Biochemist: The target is a J domain-containing protein from Bacteroidota, possibly just one domain: MAPWVKGSWFRTEHRPLRPEKPKVMKEIAESRALLGATADLSLKELNGLYKGLMKQHHPDRFTDEAGRAAAEAMSQRIIAAYKLLEGLHPETRAARAEEFERTLSSGIAGWQYKGRVLSLSFGDGSEHAFVGVPANTYNKFVAADATARFVRRHLIGAFPQRRVSSAVAA

The starting minibinder is: SSLDDLKDGAKYYVEYLKEEYELAKKNGEVDIAKYFFKTEINAFAEAYADGSVSEDEKAKIKDKMLEELKKYVEENQ

Predicted structure:
Amino acid sequence: MAPWVKGSWFRTEHRPLRPEKPKVMKEIAESRALLGATADLSLKELNGLYKGLMKQHHPDRFTDEAGRAAAEAMSQRIIAAYKLLEGLHPETRAARAEEFERTLSSGIAGWQYKGRVLSLSFGDGSEHAFVGVPANTYNKFVAADATARFVRRHLIGAFPQRRVSSAVAA
Amino acid sequence: SSLDDLKDGAKYYVEYLKEEYELAKKNGEVDIAKYFFKTEINAFAEAYADGSVSEDEKAKIKDKMLEELKKYVEENQ
């Protein structure tokens, strides 16, 4: 009998495995509540909410130390919530995917793997990092003849990705 | 076998992701839930596969999981 509830499951004593719920979904819900941001807002509308909240909670609006400390703490929460929701916004994701496809087409010039971070250097001069990449996935990347296809098939969408440096213009 | 165990786990994990998708529908978050399918599948595969399962075998199972979820989304929008 499995102690499984809501999409988790349990194997017997060897490896009682319980798939963790995505922590990001909880963080998204909390961030939407903090900003008053619904999923259907445009990126411009989201930015407007963010700017308004930052103005309201700016530490400079308070003259006492407790008020400034509370405002700074709230401002940090607002910034974190905005960065999460902005980064996941469909407009942001579409723009980054289109930009990254051009970057990938420029060719992979080199790579570095350290601490489960796979960093790729591209022909356009940019550098992008994939975070949380296991060593065996990295070993397969190194062995792949078609590294761009490997990136599309195994890295994009599977691991968090960030741009470490921008492409060099033309 | 370890491969058979991963295949069995994959079936249960896909059902879990379908349940999470239905919750996301109720909360207006289907776009983000779909966006994270690959990340969720990869996290499952890293947690449940042992060293005896090749990367090719893992990739085939992950592809099948993703295809099934895409089909589910199309049929249950």

Where do they meet?

Structural biologist: The binder's second helix runs along target Ile28, Arg32, Leu88 and the Gly157 loop, while its first helix meets target Pro19 and Lys21. All structures and outcomes here come from comparing predictions, not from measurement.

Biochemist: How would you classify A33G+K38A+Y48F?

Structural biologist: As affinity-reducing, in the prediction. Binder Tyr48 lies against target Trp9, Arg15 and Leu17, and phenylalanine lacks the hydroxyl to hydrogen-bond with Leu17's backbone. Binder Ala33 and Lys38 only graze the target, though glycine could loosen the helix. The variant has no reliable placement, and the effects cannot be separated.

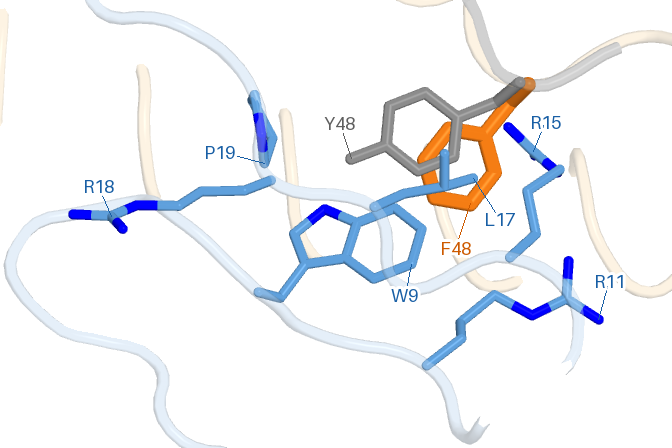
Y48F is overlaid on the earlier pose, with the old side chain gray, the new one orange, and target residues including Trp9, Arg15 and Leu17 blue. Throughout, dashed lines are the polar contacts of just the one model drawn; a bond that most other predictions lack is treated as absent in the text.

Biochemist: Does I32P enhance binding?

Structural biologist: No, it reduces predicted binding. Binder Ile32 nestles among target Met25, Ile28 and Leu88. Proline probably sacrifices that hydrophobic fit and disturbs the second helix.

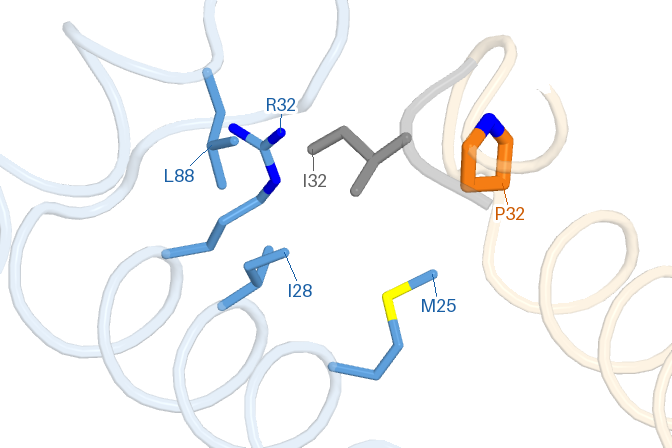
I32P is overlaid near target Met25, Ile28 and Leu88.

Biochemist: Is E19L worse than the starting design?

Structural biologist: Yes, it is predicted to be worse. Glu19, on the binder's first helix, has no consistent target partner, so contacts don't explain this.

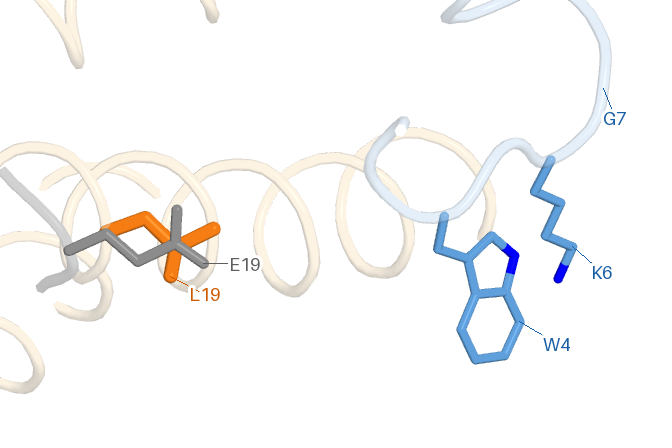
E19L appears with target Trp4, Lys6 and Gly7.

Biochemist: Does D5G+E29P+E55M bind less or more avidly?

Structural biologist: Less avidly, as modelled. It removes binder Glu29's salt bridge to target Arg32 and binder Glu55's hydrogen bond to target Asn136. Binder Asp5 has no lasting contact, but glycine and proline may both destabilize helices.

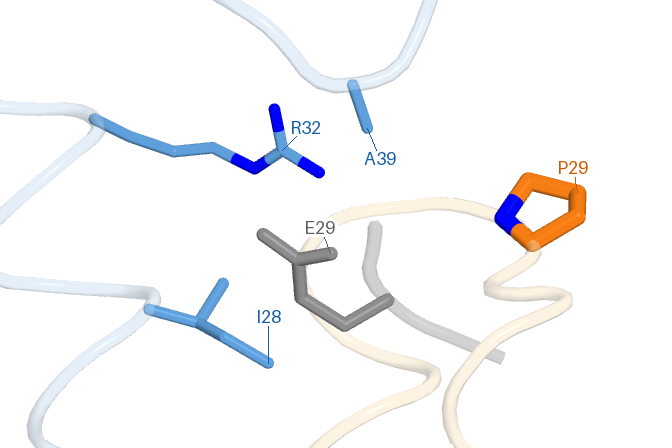
E29P is overlaid near target Ile28 and Arg32.

Biochemist: I need something at least as good as the start. Does G9E+T39E+Y48F clear that bar?

Structural biologist: No, its predicted binding falls short. Binder Gly9 brushes target Trp9, and binder Thr39 hydrogen-bonds to target Gly157's backbone. Charged glutamates may suit neither spot, and the binder again loses its Tyr48 hydroxyl.

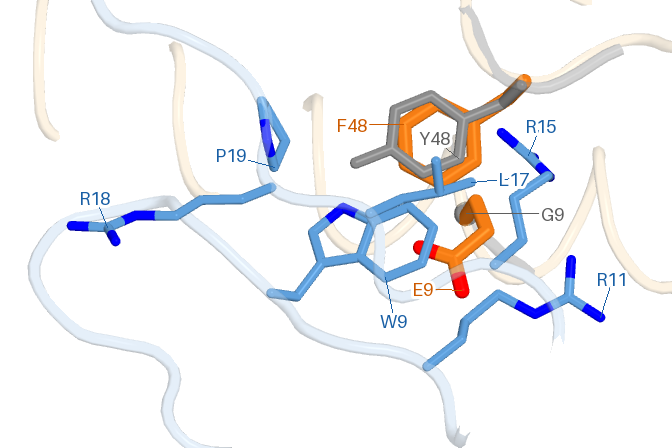
Y48F and G9E are overlaid near target Trp9, Arg15 and Leu17.

Biochemist: Does G28Y+I32F+F36V retain less affinity?

Structural biologist: Yes, it is expected to retain less. Binder Ile32 and Phe36 share target Leu88, so enlarging one and shrinking the other may spoil the fit. The binder's loop may also need the flexibility of Gly28.

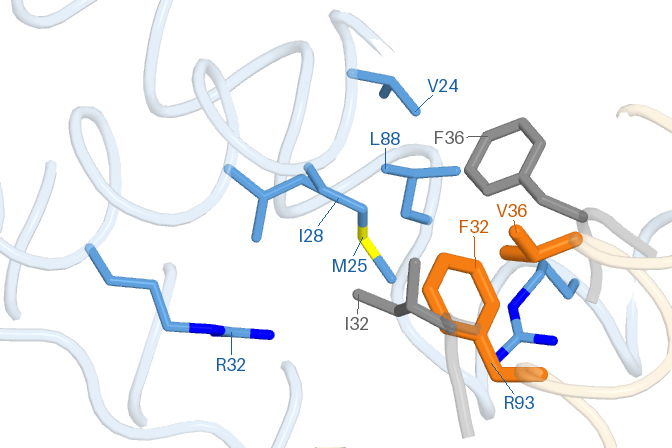
I32F and F36V are overlaid near target Val24, Ile28 and Leu88.

Biochemist: Where does E20I+E29Q+F36V fall?

Structural biologist: It is computed to be affinity-reducing. Glutamine lacks the charge that pairs binder Glu29 with target Arg32, and valine offers less surface to target Val24 and Leu88. Binder Glu20 only skims target Lys21, though its replacement could also contribute.

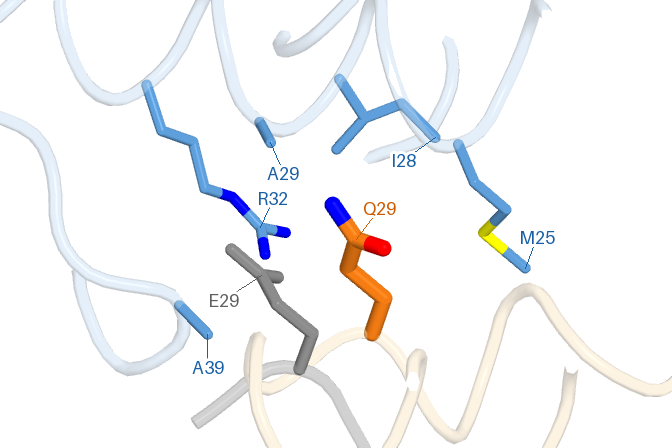
E29Q appears with target Met25, Ile28 and Arg32.

Biochemist: Does A33I improve binding?

Structural biologist: No, modelled binding declines. Binder Ala33 just reaches target Met25. A branched side chain might crowd that spot, but the variant's placement is too uncertain to tell.

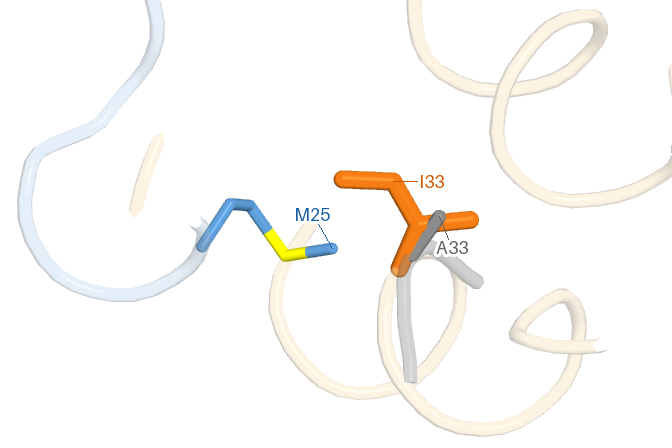
A33I appears with target Met25.

Biochemist: Is A33Q+F36I+E55K a worse binder?

Structural biologist: Yes, according to the prediction. The binder gains bulk beside target Met25, loses an aromatic ring against target Val24 and Leu88, and puts a positive charge near target Lys140. Any of these might hurt.

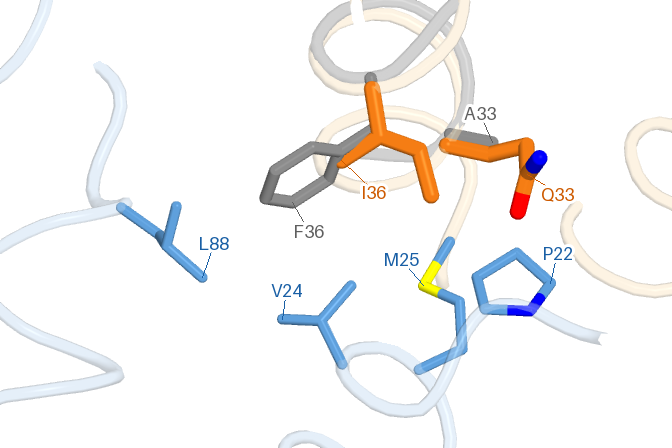
F36I and A33Q are overlaid near target Val24, Met25 and Leu88.

Biochemist: Does Y12E+T39M+A59S bind less or more avidly?

Structural biologist: Far more avidly, in the prediction, and it becomes the working design. Where binder Thr39 hydrogen-bonded to target Gly157, Met39 spreads across Gly157, Ala158, Phe159 and Pro160. A long, flexible, nonpolar side chain plausibly suits that loop. Binder Tyr12 only grazed target Trp9, and neither Glu12 nor Ser59 holds a steady contact.

The binder also shifts. Its Tyr16 and Glu20 gain hydrogen bonds to the backbones of target Pro22 and Val24, respectively, while its Tyr48 leaves target Trp9 and its Glu55 leaves target Lys140. No single substitution can take the credit.

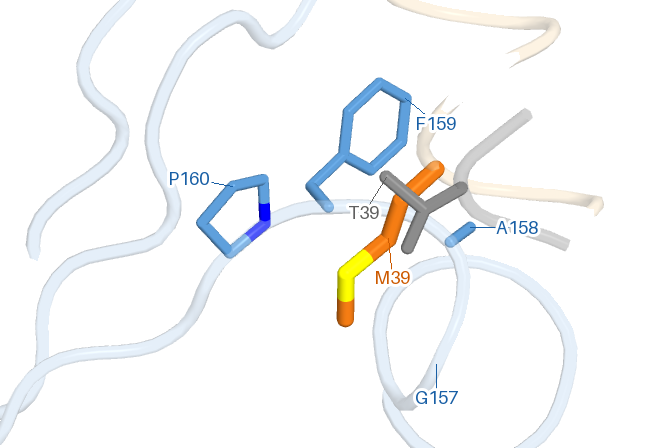
T39M appears with target Gly157, Ala158, Phe159 and Pro160.

Biochemist: Taking that working design as the base and the bar, does K38Y+Y48F+E55L clear it?

Structural biologist: No, predicted binding falls far short. Binder Lys38 lightly touches target Gly157 and Ala158, where tyrosine may be too bulky. Leucine may suit polar target Asn136 less well than binder Glu55 does. Binder Tyr48 now has no stable contact to lose.

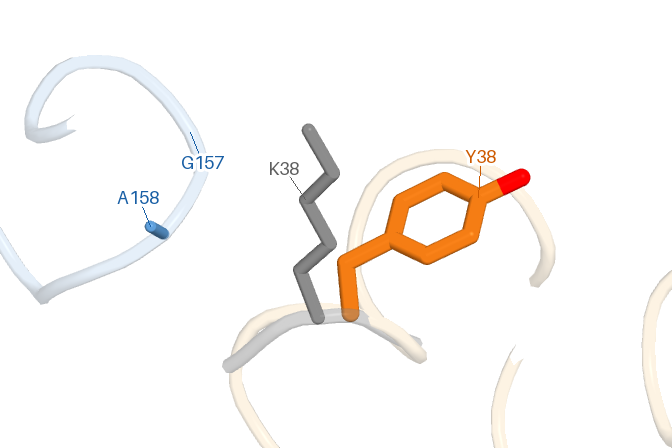
K38Y is overlaid near target Gly157 and Ala158.

Biochemist: Does Y16D+E29Y+Y48I retain less affinity than the working design?

Structural biologist: Yes, far less, as computed. Binder Tyr16 rests on target Lys21 and Pro22 and hydrogen-bonds to the latter's backbone, a reach that aspartate probably cannot match. The salt bridge to target Arg32 also goes.

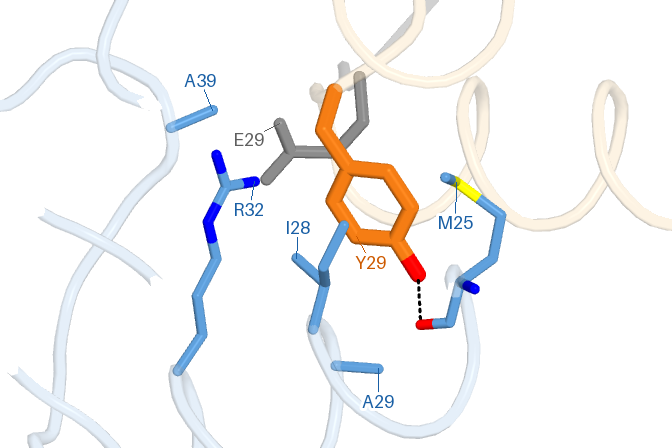
E29Y appears with target Ile28, Ala29 and Arg32.

Biochemist: How would you classify E29Y alone?

Structural biologist: As strongly affinity-reducing, in the model. Binder Glu29 sits against target Ile28 and pairs with Arg32. Replacing it is enough for a large loss, suggesting that this site prefers a negative charge to a bulky neutral ring.

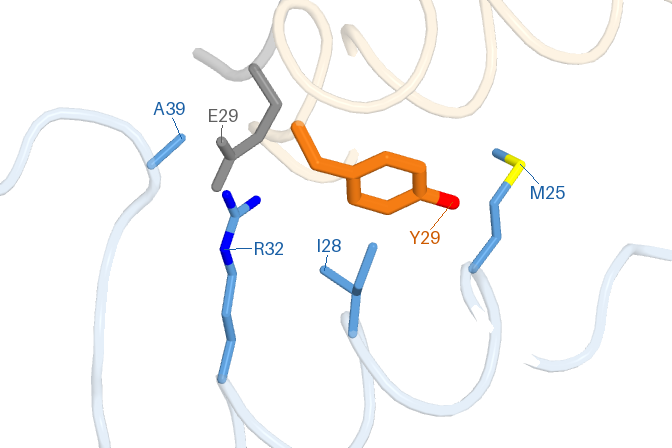
E29Y appears with target Met25, Ile28 and Arg32.

Biochemist: Does E40R enhance binding?

Structural biologist: Yes, it enhances predicted binding and joins the working design. Binder Glu40 hardly reached target Pro22 and Val24. Arg40 lies against target Phe10 and Val24 and hydrogen-bonds to Pro22's backbone. Arginine probably helps by combining a long nonpolar stem with a tip that donates hydrogen bonds.

Elsewhere, binder Ala47 gains contact with target Arg18. Binder Glu29 trades target Ile28 for Met25, which loses its packing with binder Ile32 and Ala33.

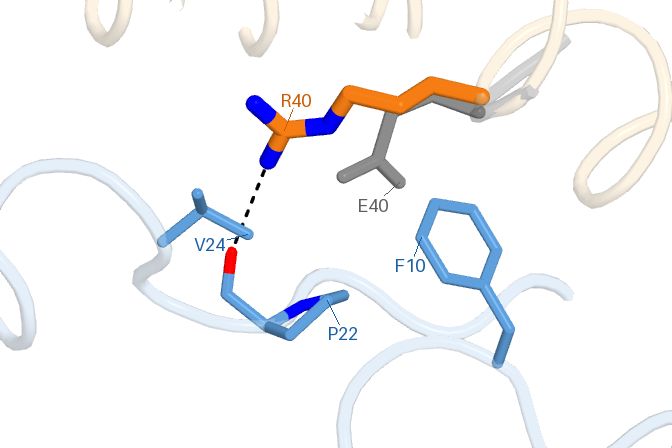
E40R appears with target Phe10, Pro22 and Val24.

Biochemist: Is E20S+E46D+A49R worse than this working design?

Structural biologist: Yes, it is predicted to be much worse. Binder Glu20 hydrogen-bonds to the backbone of target Val24 and Met25, and binder Glu46 forms a salt bridge with target Arg116. Shorter side chains may not span those gaps. Replacing binder Ala49 also brings a positive charge beside target Arg15.

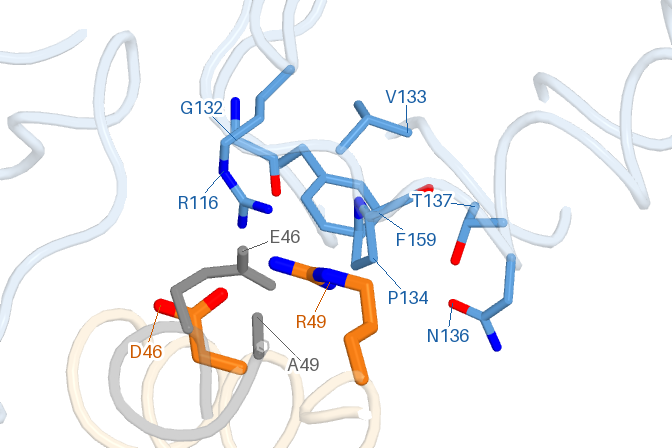
E46D and A49R are overlaid with target Arg116, Pro134 and Phe159 in view.

Biochemist: Does A47I bind less or more avidly?

Structural biologist: Far less avidly, as modelled. Binder Ala47 tucks against target Arg18 and Pro19 while its backbone hydrogen-bonds to target Arg15. Isoleucine probably prevents such a close approach.

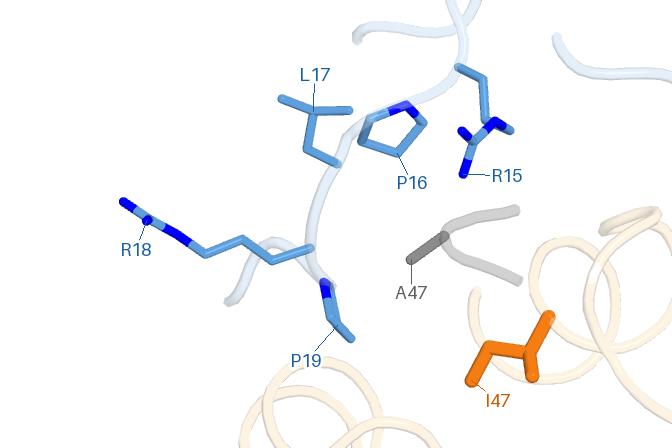
A47I is overlaid near target Arg15, Arg18 and Pro19.

Biochemist: Does N27F+G28F+I32L at least match the working design?

Structural biologist: No, its expected binding is much weaker. Binder Asn27 and Gly28 only brush target Ala29 and Ala39, and large rings may distort the turn between the binder's helices. Leucine also reshapes the surface that binder Ile32 presents to target Ile28 and Leu88.

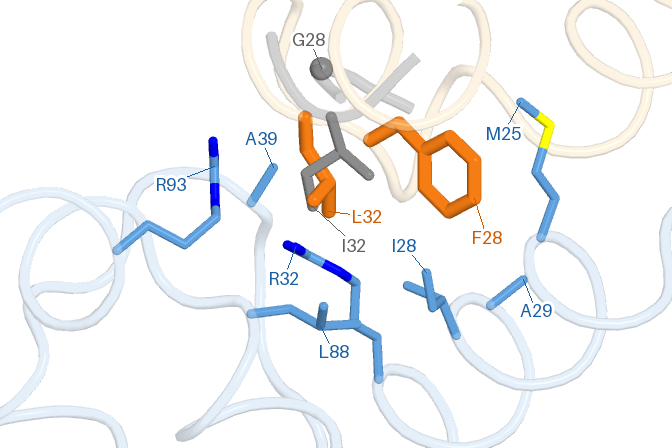
I32L and G28F appear with target Ile28, Ala39 and Leu88.

Biochemist: Does A33L+M39T+D50W retain less affinity?

Structural biologist: Yes, far less predicted affinity. Threonine probably cannot cover target Phe10 and the Gly157 loop as binder Met39 does. However, the other substitutions add bulk near target Met25 and Arg15, so methionine's contribution is not isolated.

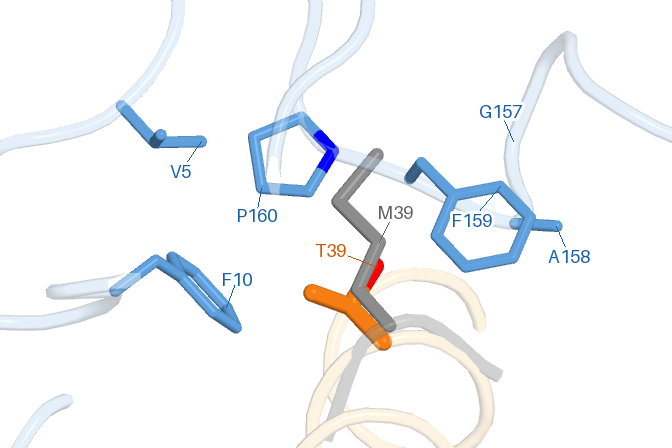
M39T is overlaid near target Phe10, Gly157 and Phe159.

Biochemist: Which design ranks best overall?

Structural biologist: Y12E+T39M+E40R+A59S, which has a confidently modelled interface and is predicted to bind far better than the start. Its sequence is: SSLDDLKDGAKEYVEYLKEEYELAKKNGEVDIAKYFFKMRINAFAEAYADGSVSEDEKSKIKDKMLEELKKYVEENQ

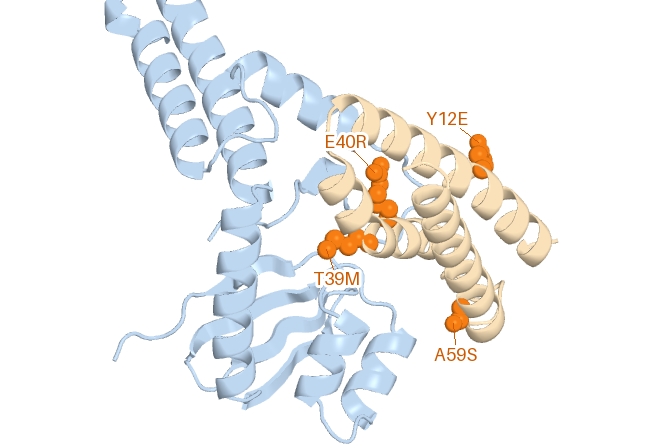
The whole complex shows the target in pale blue and the binder in pale orange, with Y12E, T39M, E40R and A59S as orange spheres.

Biochemist: What does this target want from a binder?

Structural biologist: The predictions favor a nonpolar center on the binder's second helix: Ile32 against target Ile28 and Leu88, Phe36 against target Val5, Trp9, Phe10 and Leu88, and Met39 across target Phe10 and the Gly157 loop.

Around it, they favor side chains long enough to hydrogen-bond with the target backbone at Pro22, Val24 and Met25, as binder Tyr16, Glu20 and Arg40 do. Acidic binder residues Glu29, Glu46 and Glu12 pair with target Arg32, Arg116 and Lys21, respectively. Among these polar positions, single substitutions support only Glu29 and Arg40.

They also favor keeping binder Ala33 and Ala47 small, and avoiding proline in the second helix, extra bulk at the Gly28 turn, and loss of the negative charge facing target Arg32.